# Fitting an antibody to a bacterial endonuclease domain

An arginine stands out at this site, sitting on a strand beside a phenylalanine, so that a positive charge and an aromatic surface lie close together. The target is a bacterial PD(D/E)XK endonuclease domain-containing protein, and the binder is an antibody Fv. All structures and binding effects here are computed, not measured, and may be mistaken.

Target sequence: MFARVPYADLNSRQRENYNFHKLAARMADYGFNCIRLTDDWQGADFIAVHVDGETFLKVQLKGRLVIDRKYLGKQIYVAFLHGDEAYLYDHDAFVRHLETNGLIGDASVTWHDKGFRSWPSPPAWAITYLQDYRISA

Starting antibody: VH: EVQLVQSGAEVKKPGESLKISCKGSGYTFDKWFIGWVRQMPGKGLEWMGIIDPDESETRYSPSFQGQVTISADKSITTAYLQWSSLKASDTAMYYCARENDYSEGTLEYWGQGTLVTVSS VL: DIVMTQTPLSSPVTLGQPASISCRSSQSLLEPDGETYLSWLQQRPGQPPRLLIYKVSSRASGVPDRFSGSGAGTDFTLKISRVEAEDVGVYYCMQTLKDPYTFGGGTKVEIK

H: and L: mark the antibody's heavy and light chains, and target residues have no prefix. Numbering runs sequentially along each chain, following no antibody scheme.

The starting design, which is the current lead until replaced, surrounds that arginine, R117, with L:E31, L:D33 and L:Y37, while H:F33 rests against F116.

## Round 1

What does H:N100L do in CDR-H3?

Prediction: Binding is expected to stay about the same. Asparagine and the similarly sized but nonpolar leucine both only graze P120. Elsewhere, L:K98 gains a salt bridge to D113, while hydrogen bonds from the CDR-L3 backbone to D113 and K114 disappear. The mutation is not kept.

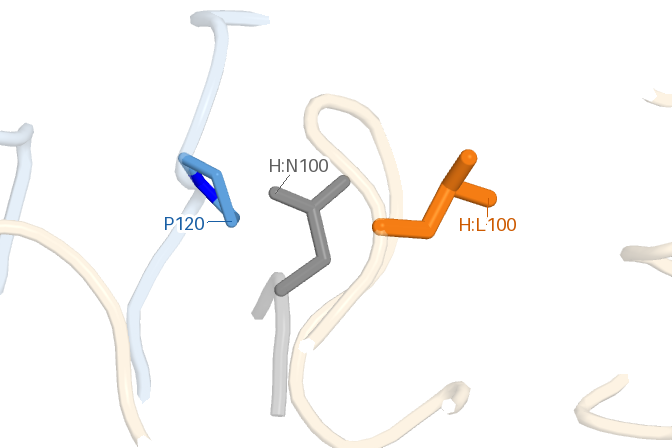
H:N100L beside P120, with the old side chain gray, the new one orange and the target blue. In every panel, a dashed line is a polar contact in that particular model; a bond that most other predictions lack is treated as absent in the text.

## Round 2

How does the CDR-H1 mutation H:F29H fare?

Prediction: The variant is predicted to bind worse. H:F29 has no stable contact with the target, yet with histidine the antibody cannot be placed reliably. Contacts do not explain this, though the phenylalanine may support its loop from within in a way a polar ring cannot. H:F29 stays.

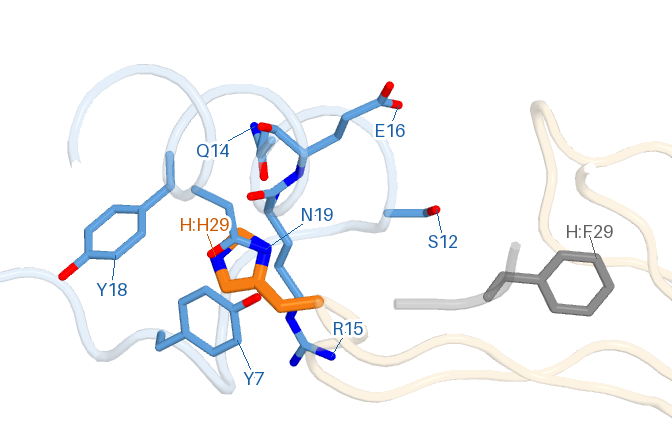
H:F29H overlaid on the earlier pose, near S12, R15, E16 and N19.

## Round 3

What happens with H:E55D/L:E31I/L:L97F, spread over CDR-H2, CDR-L1 and CDR-L3?

Prediction: Computed affinity increases, and this becomes the current lead. Shortening H:E55 to aspartate gives up a salt bridge with K70 for a glancing contact with K62. L:E31 has hydrogen bonds to S108, V109 and T110 and a salt bridge to R117, whereas isoleucine makes no lasting contact. L:F97 lies against A107, where leucine meets V109.

The antibody also shifts, bringing H:E99 against P120 and letting H:D101 form a backbone hydrogen bond with S121. The new seating may outweigh the lost polar contacts, but no single mutation can be credited.

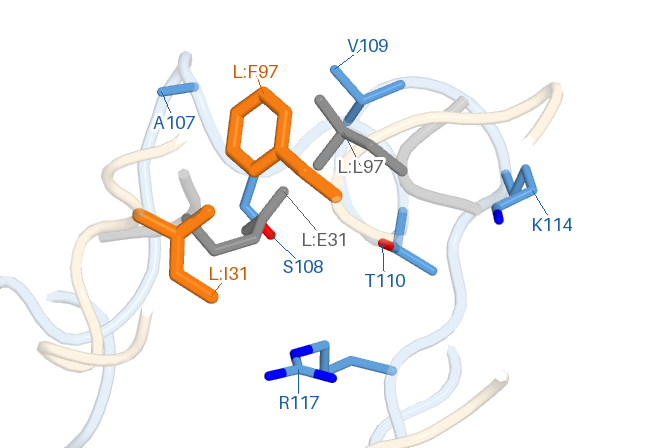
L:E31I/L:L97F with A107, S108, V109, T110, K114 and R117.

## Round 4

What follows from L:Y37S in CDR-L1?

Prediction: Modelled binding is weaker. The tyrosine hydrogen-bonds to R117, while serine loses touch with the target. Both carry a hydroxyl, so the ring's reach probably matters. A new salt bridge between H:D55 and K70 apparently does not compensate, and L:Y37 is retained.

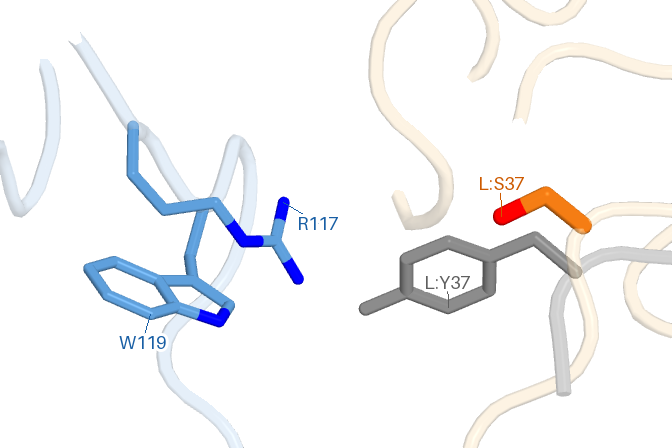
L:Y37S beside R117 and W119.

## Round 5

How does CDR-H3 respond to H:N100Y?

Prediction: Expected affinity decreases sharply. The asparagine only brushes P120, and the tyrosine variant has no dependable pose to inspect. Since leucine is tolerated here in the starting design, the likelier difficulty is aromatic bulk disturbing the loop. The current lead stands.

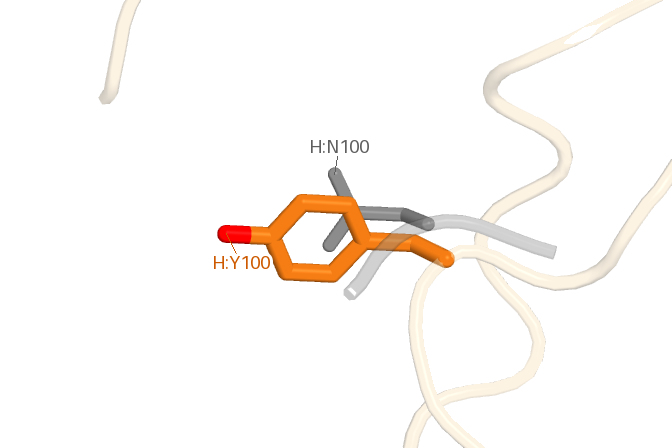
H:N100Y overlaid on the earlier pose, with no target residue near enough to draw.

## Round 6

What if L:Y37H accompanies two reversions, in H:D55E/L:Y37H/L:F97L?

Prediction: This combination is predicted to bind worse and is dropped. H:E55 forms a salt bridge with K62, but histidine lacks the tyrosine's hydrogen bond to R117. Leucine also trades the phenylalanine's packing against A107 for a faint touch on T110. The loss at R117 echoes round 4, although the reversions may contribute too.

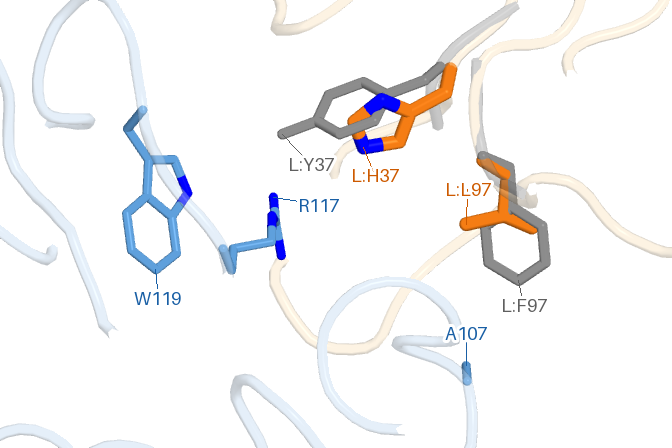
L:F97L/L:Y37H with A107, R117 and W119.

## Round 7

What comes of H:K31E/H:F33L/L:D99I, in CDR-H1 and CDR-L3?

Prediction: Computed binding is far weaker, and no trustworthy pose emerges. In the current lead, H:K31 hydrogen-bonds to the G63 backbone, H:F33 lies against R64 and F116, and L:D99 pairs with K114. The set reverses a charge, removes a ring and deletes a salt-bridge partner, any of which could be responsible. None is kept.

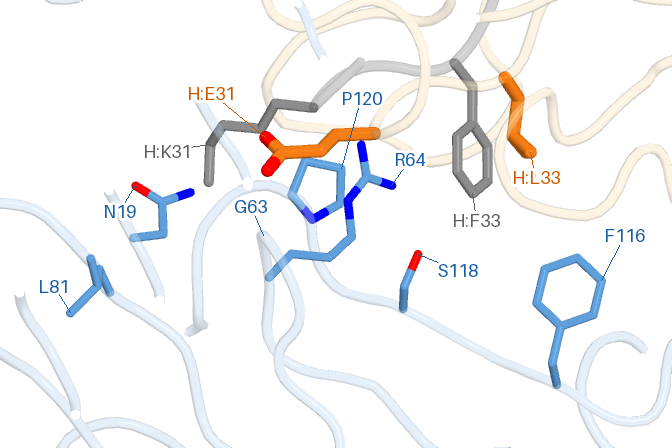
H:K31E/H:F33L among N19, G63, R64, F116 and P120.

## Round 8

What is the effect of H:K31Y in CDR-H1?

Prediction: Modelled binding is stronger, and the mutation joins the current lead. Lysine's hydrogen bond to the G63 backbone gives way to a tyrosine that hydrogen-bonds to N19 and rests against K62 and G63. A flat ring with a polar tip plausibly suits this spot, covering the loop while reaching the helix.

The pose shifts as well. The backbones of H:G26 and H:F29 gain hydrogen bonds to R15 and S12 respectively, while framework residue H:K74 loses its salt bridge to E16.

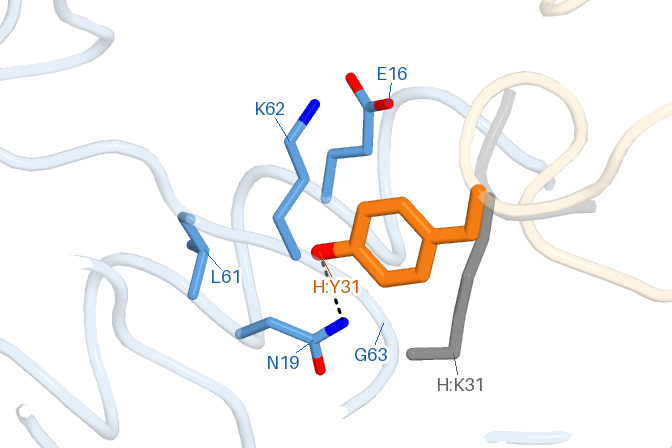
H:K31Y with E16, N19, L61, K62 and G63, the old binder overlaid on the new pose.

## Round 9

Where does H:T28H/H:R59W/L:E35M take the design?

Prediction: It is predicted to bind much worse, so the set is discarded. Before the change, H:T28 in CDR-H1 contacts E16, H:R59 in CDR-H2 lies against the like-charged K114, and L:E35 in CDR-L1 skims R117 and P123. Removing a repulsion might seem helpful, but the larger rings may be hard to accommodate. With the variant's placement uncertain, the cause remains open.

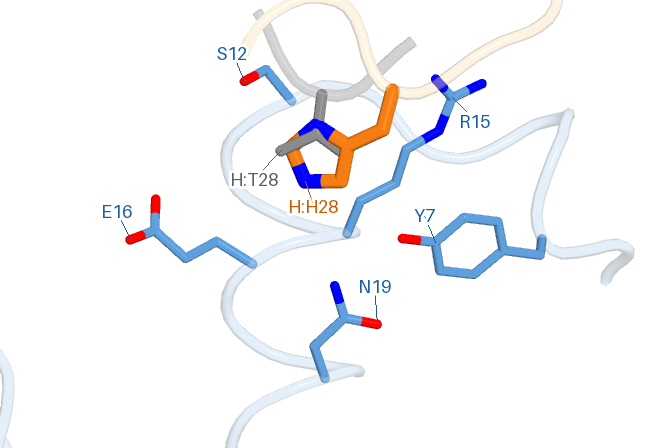
H:T28H near Y7, S12, R15, E16 and N19.

## Round 10

How does H:F29S/H:Y102L/L:D99W compare with the current lead?

Prediction: Computed affinity decreases greatly, leaving no reliable pose. The original residues supply a backbone hydrogen bond from H:F29 to S12, packing from H:Y102 in CDR-H3 against S121, and contact between L:D99 and K114. Serine could make the same backbone bond, but may undermine the loop, as suspected for histidine in round 2. The other mutations could matter as much, and all are set aside.

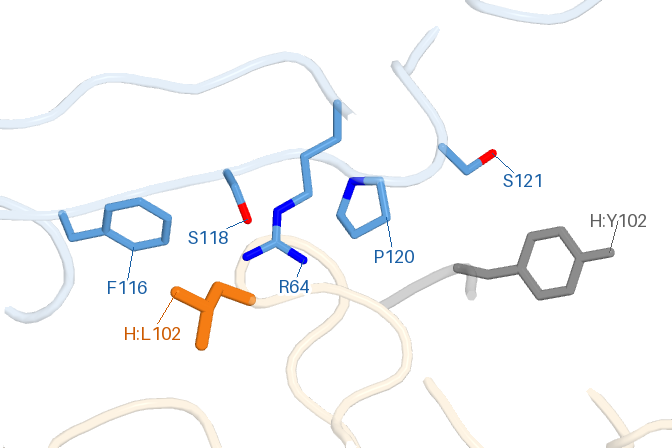
H:Y102L overlaid on the earlier pose, with R64, F116, S118, P120 and S121.

## Round 11

What does a larger ring do in H:F33W?

Prediction: The antibody is expected to bind worse. Either ring in this CDR-H1 position contacts F116, but with tryptophan the pose moves. H:E99 loses its salt bridge to R64, and H:D52 approaches the like-charged D68. The extra bulk seems to cost more through these indirect changes than a new hydrogen bond from H:R59 to K114 returns. H:F33 stays.

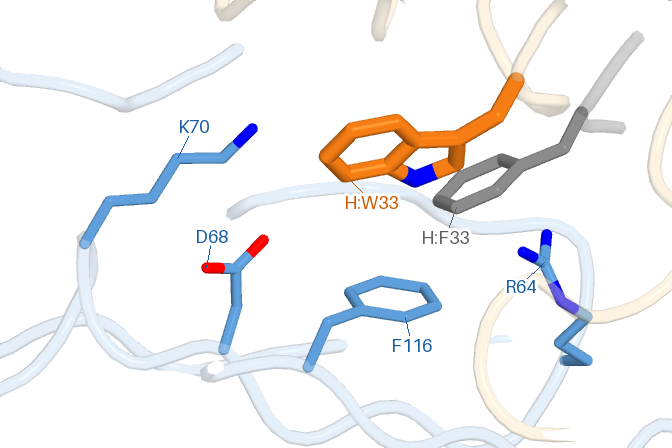
H:F33W with R64, D68, K70 and F116.

## Round 12

What results from H:Y31F/H:D54N/H:E57L, across CDR-H1 and CDR-H2?

Prediction: Modelled binding is much weaker, and the complex cannot be placed with confidence. Phenylalanine lacks the hydroxyl that bonds to N19, while asparagine and leucine cannot keep the salt bridges to K62 and K70. These losses probably outweigh any relief of repulsion between H:E57 and D68, though their shares are unknown. The current lead is unchanged.

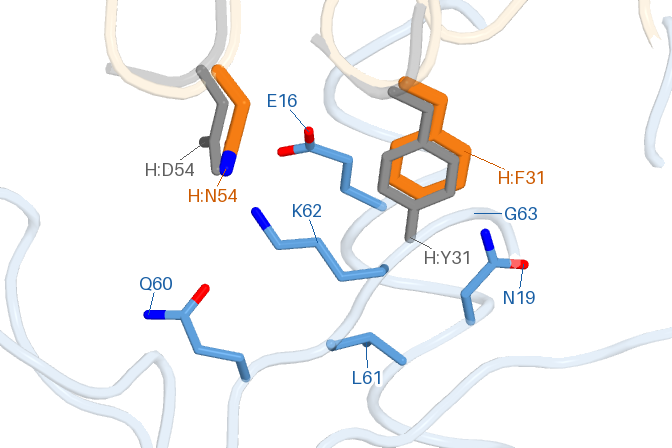
H:Y31F/H:D54N overlaid on the earlier pose, near E16, N19, K62 and G63.

## Round 13

What about H:Y27Q/H:E57Q/L:D99W?

Prediction: Expected affinity decreases steeply, with no dependable pose, and the set is rejected. H:Y27 in CDR-H1 only brushes S12 and R15, H:E57 pairs with K70, and L:D99 lies against K114. Neutralizing H:E57 and replacing L:D99 each recur in poorly faring combinations, which is suggestive, but neither is tested alone.

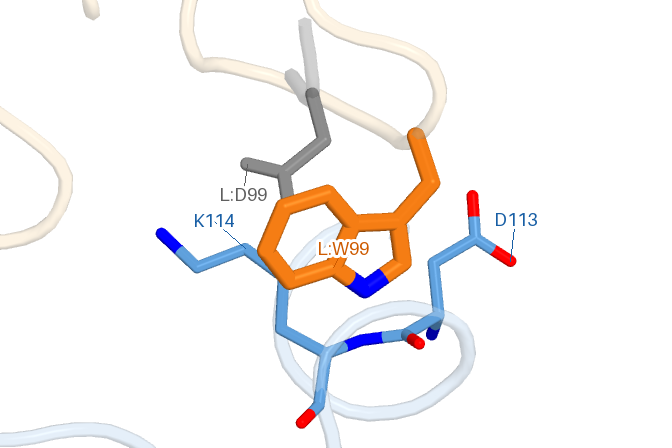
L:D99W beside D113 and K114.

## Round 14

How does H:T28I play out in CDR-H1?

Prediction: The variant is predicted to bind better and becomes the current lead. Threonine contacts E16, while isoleucine lies against both R15 and E16. Charged side chains have nonpolar stems, which probably give isoleucine a useful surface. Farther away, H:E104 gains a salt bridge to K114, and L:D99 exchanges its K114 contact for a backbone hydrogen bond to D113.

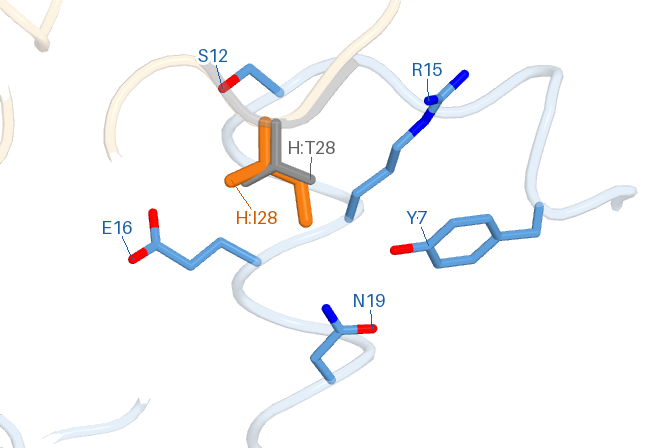
H:T28I near Y7, S12, R15, E16 and N19.

## Which design comes out ahead?

The best design carries H:T28I/H:K31Y/H:E55D/L:E31I/L:L97F. Its predicted binding is far stronger than that of the starting antibody, and its interface is modelled with confidence.

Final antibody: VH: EVQLVQSGAEVKKPGESLKISCKGSGYIFDYWFIGWVRQMPGKGLEWMGIIDPDDSETRYSPSFQGQVTISADKSITTAYLQWSSLKASDTAMYYCARENDYSEGTLEYWGQGTLVTVSS VL: DIVMTQTPLSSPVTLGQPASISCRSSQSLLIPDGETYLSWLQQRPGQPPRLLIYKVSSRASGVPDRFSGSGAGTDFTLKISRVEAEDVGVYYCMQTFKDPYTFGGGTKVEIK

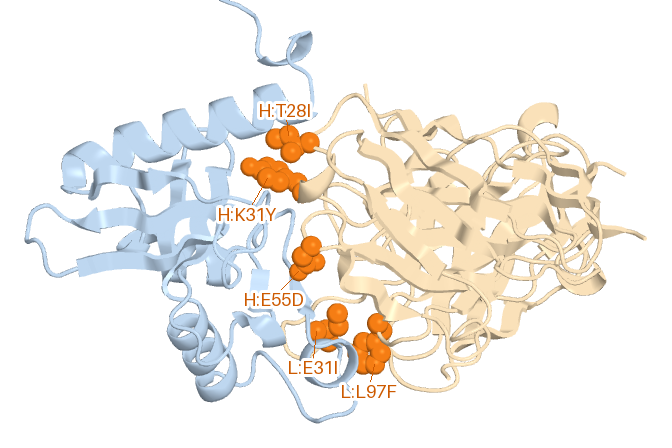
The final complex, with the target pale blue, the binder pale orange and side chains that differ from the start as orange spheres.

## What does this target want from a binder?

The predictions favor a CDR-H1 fitted to the helix bearing R15, E16 and N19, with nonpolar H:I28 against the helix and the hydroxyl-tipped ring of H:Y31 spanning N19, K62 and G63. Single mutations also support phenylalanine at H:F29 and H:F33, and the reach of L:Y37 toward R117.

The modelled interface meets the target's basic residues with acids: H:D54 at K62, H:D55 and H:E57 at K70, H:E99 at R64, L:D33 at R117, and H:E104 at both K114 and R117. Their individual contributions are untested, and the loss of L:E31 within a favorable combination suggests that not every salt bridge is needed.

The predictions disfavor tyrosine in place of H:N100, tryptophan in place of H:F33, polar replacements for H:F29 and shorter ones for L:Y37. Less certainly, they argue against neutralizing the CDR-H2 acids or putting a large nonpolar side chain in place of L:D99.